# Changing a minibinder against a DUF4825 protein

The surface this binder covers is a patchwork of helices and loops, with a glycine-rich stretch, several tyrosines and a scattering of charges. It belongs to a DUF4825 domain-containing protein from Bacteroidota. The binder, a 64-residue miniprotein, meets it mainly through two strands and nearby loops.

Target: MKLQFNLILSAITFITLSCNDGKKTEKAENETTLNHTKIGSDLEKLKTEASRLRGGGSVKNVELKDGKATITYVKNYSEYKELNPQSNVTEKQLKEYWSSGNAIQKTLVEGSVKLMKNLDFINQVEITIPFENENYNINVKKEELEKFIRKDFSEITNTWTESFIDPYVYNKKGRQEFYNKFNNKK

Starting binder: MLKFFYDPEENRLKGIIEEGGKIIDHESVPASVKSKEELEKLIEEQSSEEELKKEFYEFAEKFL

Backbone model:
């Protein structure tokens, strides 16, 4: 699974070489093309990682600005089918997945930190999951996460299971505490 | 499509429903699970489809 993802990123790099082949004006365009390709590559990496989050087939919008990832999920089945016209997932299946209290919070808590772990250019993640006329949201800055867990980020990622996954994703009390800390409600 | 695998980074056994490279649904338990009772409890606490839960249990119990 992860090995296939890495190979896809290598293919994106190959496409960059094709862009260098296609246009006029020499050195200035090459430098501008490389900068544009790097920015587009980071956004494409973020989109790929977002599609691999829990419920990633429901990700509608992905934005990257100044190291902040902003992820928005579809609000209903109509939007889901627009994104996934050949999907065999039914409206009932999608609703049942999100209607359990664990799926939304696991997605918000795990997704916010996993994106920063997997993408070193991201230092803040905001995720919004609309469901049944409510917007469930999390907004996690790397430095606030470090204060909350009382470990620096490199330690969190180096001891991933013990520092984050087990206590905050797969523990109901810890997941609730994490969500309460970082959701955008006043 | 159902896929079952071990995730060495998280030390977890995982089951996913995947379509077009995107994850639709997800189950997981620690690879350190030692009993059927613990495995059943952990799977039941998750919010996945009943067919995924059943097939994931059959996969995961092989590692007990």
């Amino acid at each position: 699974m992860k090995l296939q993802f890495n190979l896809i990123l290598s293919a994106i790099t190959f496409i960059t070489l094709s862009c260098n082949d296609g246009k006029k004006t020499e050195k200035a365009e090459n430098e501008t093309t490389l900068n544009h390709t790097k920015i587009g590559s980071d956004l494409e990496k973020l989109k790929t990682e977002a599609s691999r989050l829990r419920g990633g087939g429901s990700v509608k919008n992905v934005e990257l600005k100044d190291g902040k990832a902003t992820i928005t999920y579809v609000k209903n089945y109509s939007e889901y089918k627009e994104l996934n016209p050949q999907s065999n997932v039914t409206e009932k299946q999608l609703k049942e997945y999100w209607s359990s209290g664990n799926a939304i919070q696991k997605t918000l808590v795990e997704g916010s930190v996993k994106l920063m772990k997997n993408l070193d250019f991201i230092n803040q993640v905001e995720i919004t999951i609309p469901f049944e006329n409510e917007n469930y949201n999390i907004n996690v800055k790397k430095e606030e996460l470090e204060k909350f867990i009382r470990k620096d980020f490199s330690e969190i990622t180096n001891t991933w299971t013990e520092s984050f996954i087990d206590p905050y994703v797969y523990n109901k009390k810890g997941r609730q505490e994490f969500y309460n800390k970082f959701n955008n409600k006043k | 499509m159902l896929k079952f695998f071990y995730d060495p980074e998280e030390n977890r056994l995982k089951g996913i429903i995947e379509e077009g490279g995107k994850i639709i649904d997800h189950e997981s338990v620690p690879a350190s699970v030692k009993s059927k009772e613990e495995l059943e409890k952990l799977i039941e606490e998750q919010s996945s489809e009943e067919e995924l839960k059943k097939e994931f249990y059959e996969f995961a119990e092989k590692f007990l």

Every structure and binding outcome here is computed from modeled complexes, not measured. Each candidate is built on, and compared with, the working design, meaning the best so far.

## R12→M and I23→S

Binder R12 forms a salt bridge with target D166 and rests against Y170. Binder I23 hydrogen-bonds, backbone to backbone, with target S51, G56 and G57, and leans on R52.

The sequence containing both changes is predicted to bind far more loosely, and is dropped. It finds no reliable placement on the target. Serine can make the same backbone bonds, so lost side-chain packing or the missing salt bridge may be responsible.

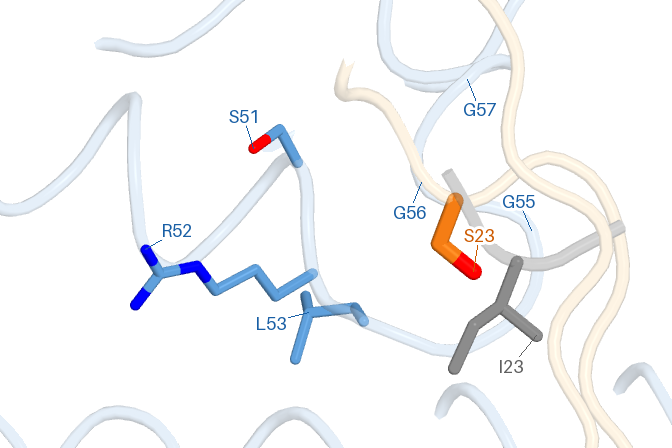
I23→S beside target S51, R52 and G55–G57, with the old side chain gray, the new one orange and the target's residues blue. Each close-up shows one of several predicted models, with close polar atoms joined by dashes; the discussion ignores those that don't recur across predictions.

## H26→N and S47→G

Binder H26 lies against target R54 and hydrogen-bonds to it. Binder S47 only grazes target Y97, S100 and A103.

The model suggests that this pair leaves affinity far lower, with no dependable binding geometry. Asparagine offers R54 less surface, and glycine may loosen the loop, but their effects cannot be separated.

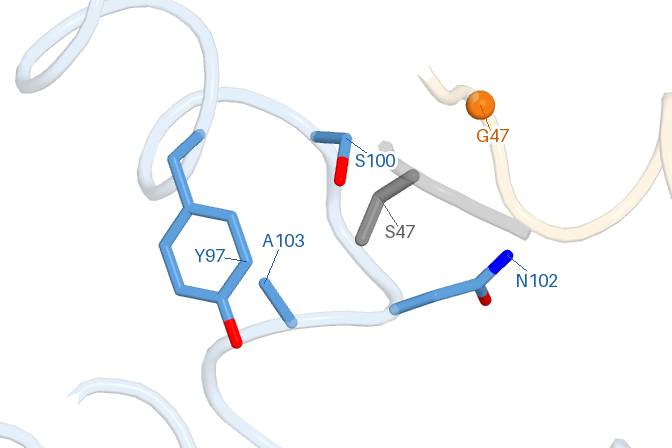
S47→G near target Y97, S100, N102 and A103, with the variant laid onto the earlier design's pose.

## D25→A, H26→E and Q46→M

Binder D25 sits against target Y97, binder H26 against R54, and binder Q46 just reaches K106.

With these changes, predicted binding is far tighter, and all three enter the working design. A25 keeps the Y97 contact, while E26 lies against R54 and gains a backbone hydrogen bond to Y97. M46 brushes target S100. Removing a charge beside an aromatic ring and placing an acid near an arginine could both help, though neither is tested alone.

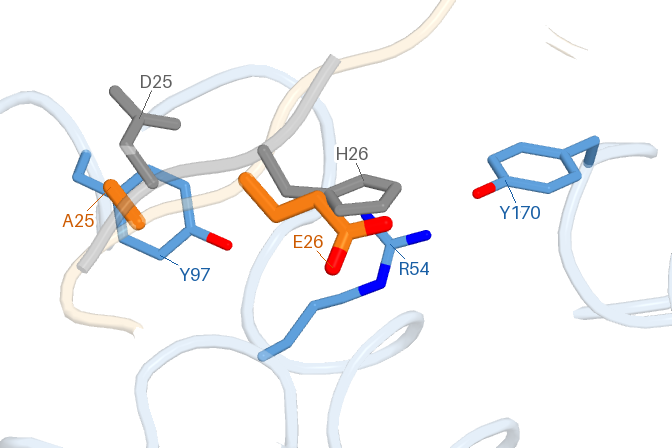
H26→E and D25→A with target R54, Y97 and Y170.

## R12→M and E49→D

In the working design, binder R12 touches only target Y170. Binder E49 rests on target Q93.

The sequence containing this pair is expected to bind more loosely, and is set aside. M12 touches target I165 and Y170, but D49, perhaps too short, loses Q93. The binder shifts: its E10 trades target I165 for a salt bridge with K114, which also ends up near the like-charged binder K14. Binder E9 and E19 lose hydrogen bonds.

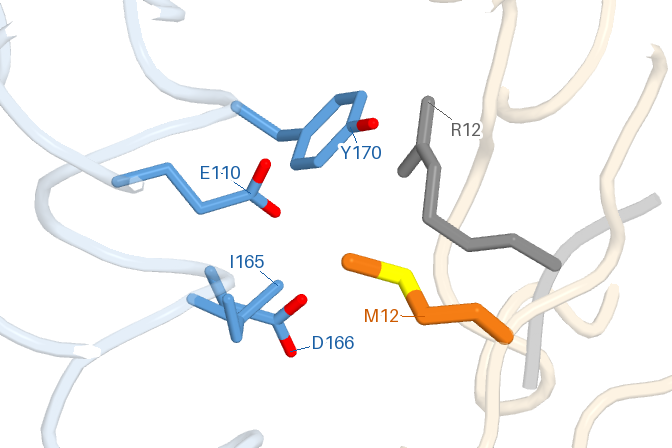
R12→M among target E110, I165, D166 and Y170.

## E9→Q and I17→D

Binder E9 forms a salt bridge with target K117, lies against W160 and makes a backbone hydrogen bond to T161. Binder I17 lightly touches target V89.

The model suggests that these changes leave affinity far lower, and it cannot place the binder with confidence. Glutamine cannot keep the salt bridge, and aspartate in place of a greasy strand residue may unsettle the fold.

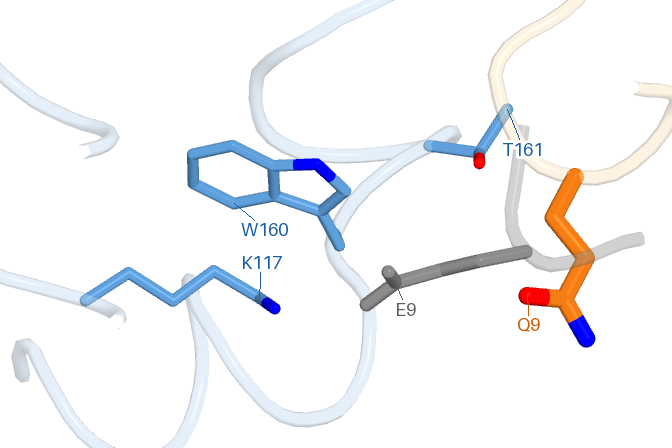
E9→Q near target K117, W160 and T161, with the variant laid onto the earlier design's pose.

## M46→Q and S47→N

Binder M46 and S47 both skim target S100.

Here the binder is predicted to hold about as tightly as the working design, which stays unchanged. Q46 has no lasting contact, while N47 settles against target Y97 and S100 and hydrogen-bonds to the latter. This hints that M46 contributed little to the earlier gain, unless N47 makes up for its loss.

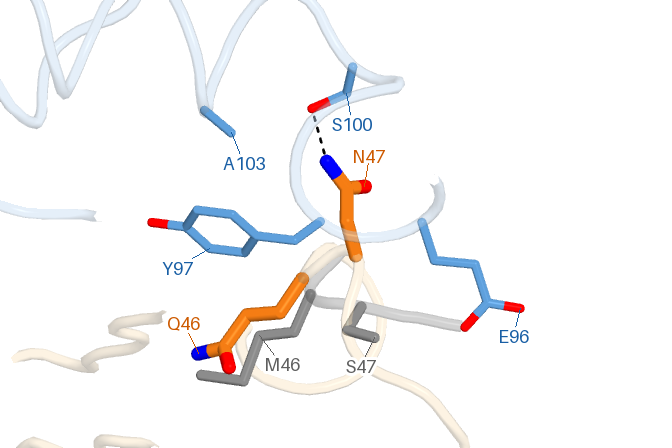
S47→N and M46→Q with target E96, Y97, S100 and A103.

## E9→V, K22→V and I24→V

Binder E9 pairs with target K117. Binder K22 lies along target S51 and G57 and hydrogen-bonds to N84, while binder I24 nestles against Y80 and V89.

The sequence containing the three valines is predicted to bind far more loosely, with no convincing docked arrangement. Valine suits strands, but it cannot supply a salt bridge or a side-chain hydrogen bond, and it fills less space than isoleucine. Any of these losses could matter.

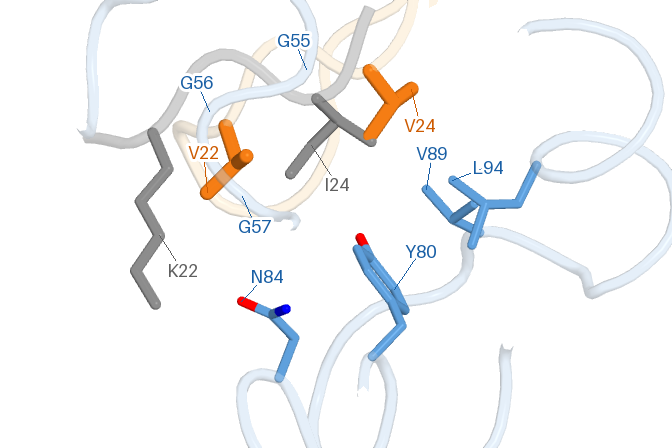
I24→V and K22→V beside target G55–G57, Y80, N84, V89 and L94.

## K22→H, A25→V and E27→S

Binder K22 reaches target N84. Binder A25 sits against target Y97, which binder E27 just brushes.

The model suggests that this trio leaves affinity far lower. H22 still touches target S51 and G57 but misses N84, V25 stays on Y97, and S27 loses contact. Binder E18 and G21 lose their bonds to target R52, and binder E19 its hydrogen bond to S87. A new bond from binder E10 to target Y170 apparently cannot offset this loosening around the hairpin turn.

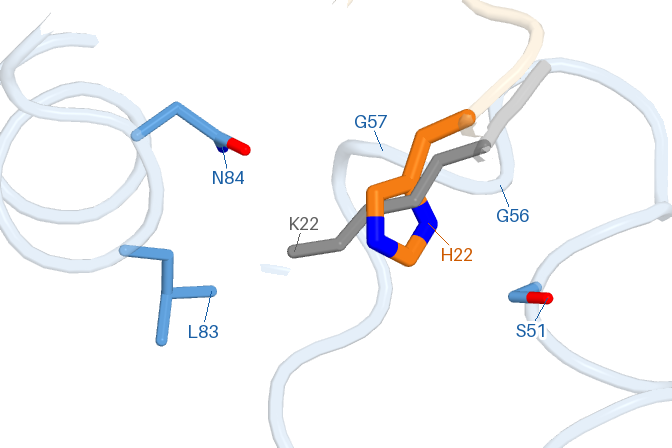
K22→H with target S51, G56, G57, L83 and N84.

## A25→D and M46→E

Binder A25 touches target Y97, and binder M46 makes glancing contact with S100.

For these two acids, the prediction is much weaker binding and no trustworthy pose. Aspartate was accommodated at 25 in the starting design, but here it sits beside binder E26 and E27. Crowded negative charge is a plausible cause, with E46 adding more.

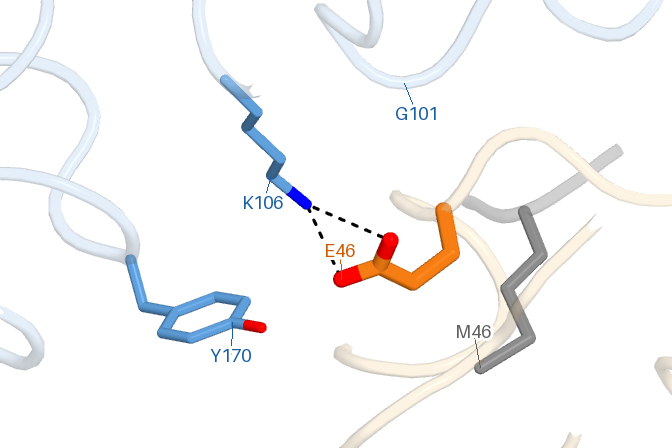
M46→E with target G101, K106 and Y170.

## E26→W and E45→Q

Binder E26 lies against target R54 and makes a backbone hydrogen bond to Y97. Binder E45 grazes target G101.

The sequence containing this pair is expected to bind far more loosely. W26 still touches R54, and its backbone now bonds there rather than to Y97. Q45 still grazes G101, and binder E10 gains a hydrogen bond to target W160. A bulky, neutral ring may suit this spot poorly, but the contacts do not explain so large a drop.

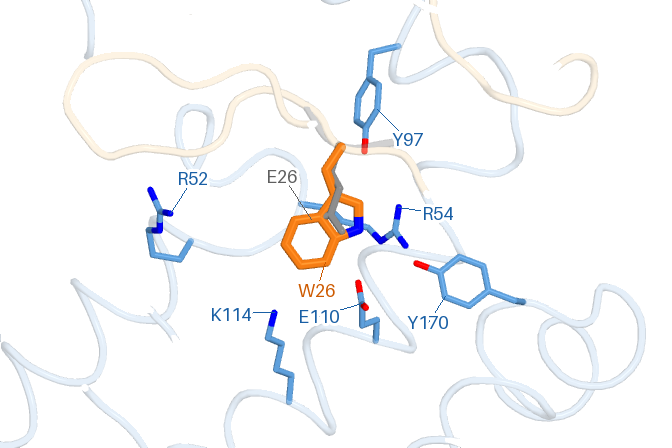
E26→W among target R52, R54, Y97, E110, K114 and Y170.

## E9→K, E10→R and A25→S

Binder E9 pairs with target K117. Binder E10 rests on target I165, close to the like-charged E110, and binder A25 touches Y97.

The model suggests that these changes leave affinity far lower. K9 keeps only the backbone bond to target T161, R10 makes faint contacts, and S25 remains on Y97. Binder E27 gains a salt bridge with target K106, and binder S47 bonds to the backbone of G101 and A103. Reversing the charge that faced K117 probably costs more than these additions return.

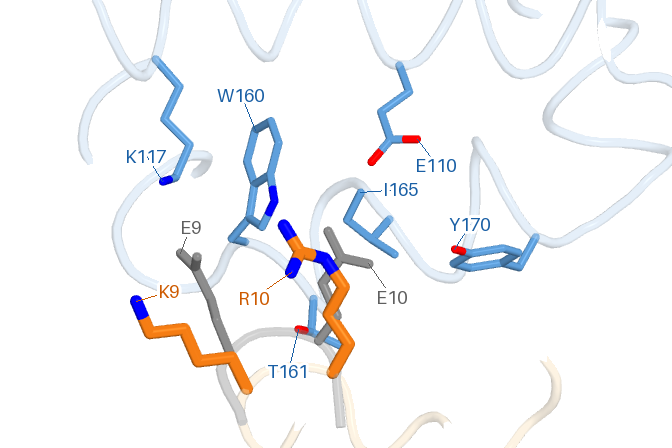
E10→R and E9→K with target E110, K117, W160, T161, I165 and Y170.

## E19→N, E27→N and E45→R

Binder E19 touches target S87 and hydrogen-bonds to it and to the N88 backbone. Binder E27 and E45 skim target Y97 and G101, respectively.

With these changes, computed binding is far weaker. N19 touches S87 without either hydrogen bond, perhaps for lack of reach, and N27 and R45 make no stable contact. The binder moves, picking up L3, F5 and L7 at the target's N-terminus, while its I24 leaves target V89.

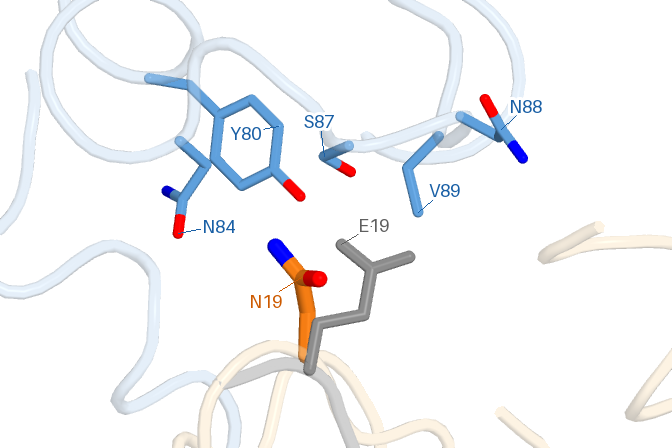
E19→N beside target Y80, N84, S87, N88 and V89.

## G21→T and I24→L

Binder G21 makes a backbone hydrogen bond to target R52, and binder I24 fits against Y80 and V89.

The sequence containing this pair is predicted to bind more loosely. T21 keeps the backbone bond, but L24 only brushes its neighbors. Binder E19 loses target N88, and binder K22 loses S51. Leucine's different branching may fit less snugly, or threonine may strain a turn suited to glycine.

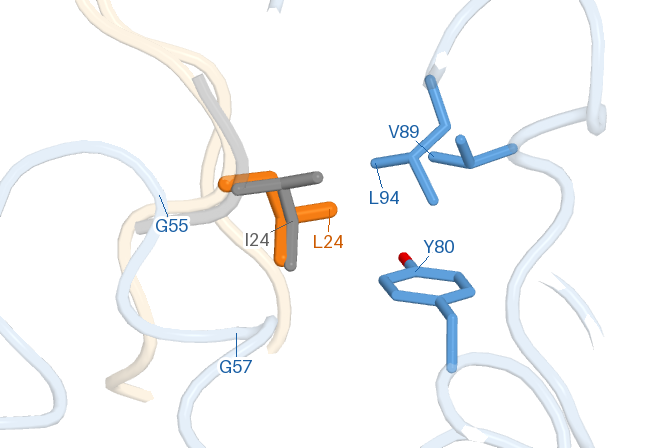
I24→L with target G55, G57, Y80, V89 and L94.

## V33→I and E49→L

Binder V33 has no persistent contact with the target, while binder E49 rests on target Q93.

The model suggests that this pair leaves affinity higher, and both changes join the working design. I33 stays off the interface, and L49 keeps Q93. Next door, binder S48 gains hydrogen bonds to target S100 and the E96 backbone. Leucine may seat this loop better by keeping its reach while shedding charge, though I33 could help indirectly.

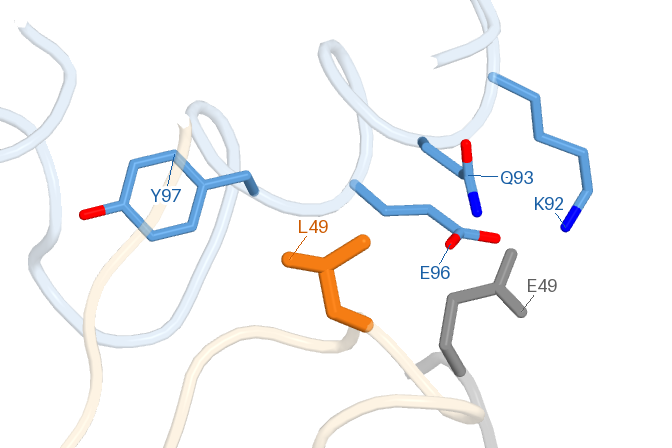
E49→L near target K92, Q93, E96 and Y97.

## R12→I and E26→F

Binder R12 leans on target Y170. Binder E26 makes backbone hydrogen bonds to target R54 and Y97, and sits near the like-charged E110.

This binder is predicted to hold far more loosely, and no credible pose emerges. Phenylalanine removes the possible repulsion, yet fares badly, as tryptophan did. A large hydrophobic ring may not suit these charged surroundings, but losing R12 could also be responsible.

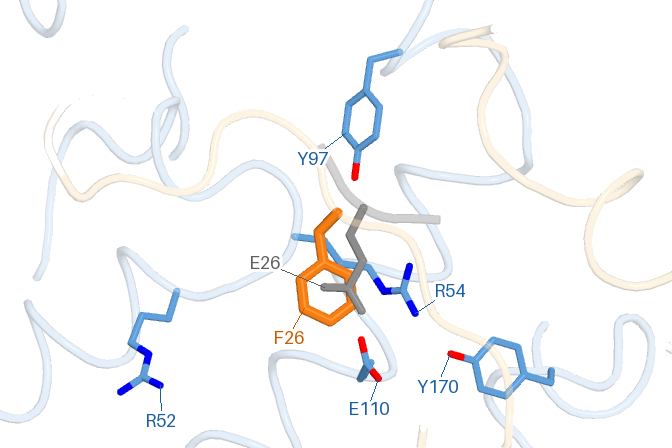
E26→F among target R52, R54, Y97, E110 and Y170.

## What this target wants

The best design carries D25→A, H26→E, V33→I, Q46→M and E49→L. It has a confidently modeled interface and is predicted to bind far more tightly than the start.

Final binder: MLKFFYDPEENRLKGIIEEGGKIIAEESVPASIKSKEELEKLIEEMSSLEELKKEFYEFAEKFL

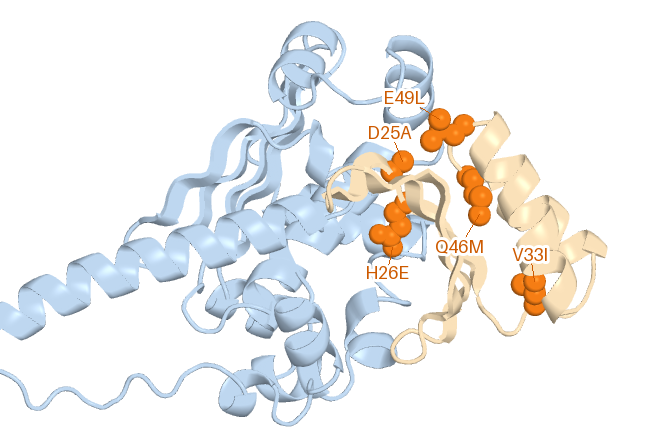
The final complex, with the target pale blue, the binder pale orange and side chains that differ from the start as orange spheres.

Most changes were tried in groups, so these preferences are inferences. The predictions favor keeping the binder's third strand against the target's glycine-rich stretch. I23 supplies backbone bonds, K22 a long polar reach to target N84, and I24 a branched hydrophobic fit against Y80 and V89. Small, neutral alanine at binder 25 suits target Y97, and glutamate at 26 suits the space beside R54.

Around that strand, the predictions favor binder glutamates at 9, 18 and 19, facing target K117, R52 and S87, along with glycine at 21 and arginine at 12 against target Y170. In the later binder loop, they favor leucine at 49 on target Q93, with S48 hydrogen-bonding beside it.

They argue against removing or reversing the charge at binder 9, making 12 hydrophobic, putting phenylalanine or tryptophan at 26, and shortening the side chains at 19, 22–24 or 49.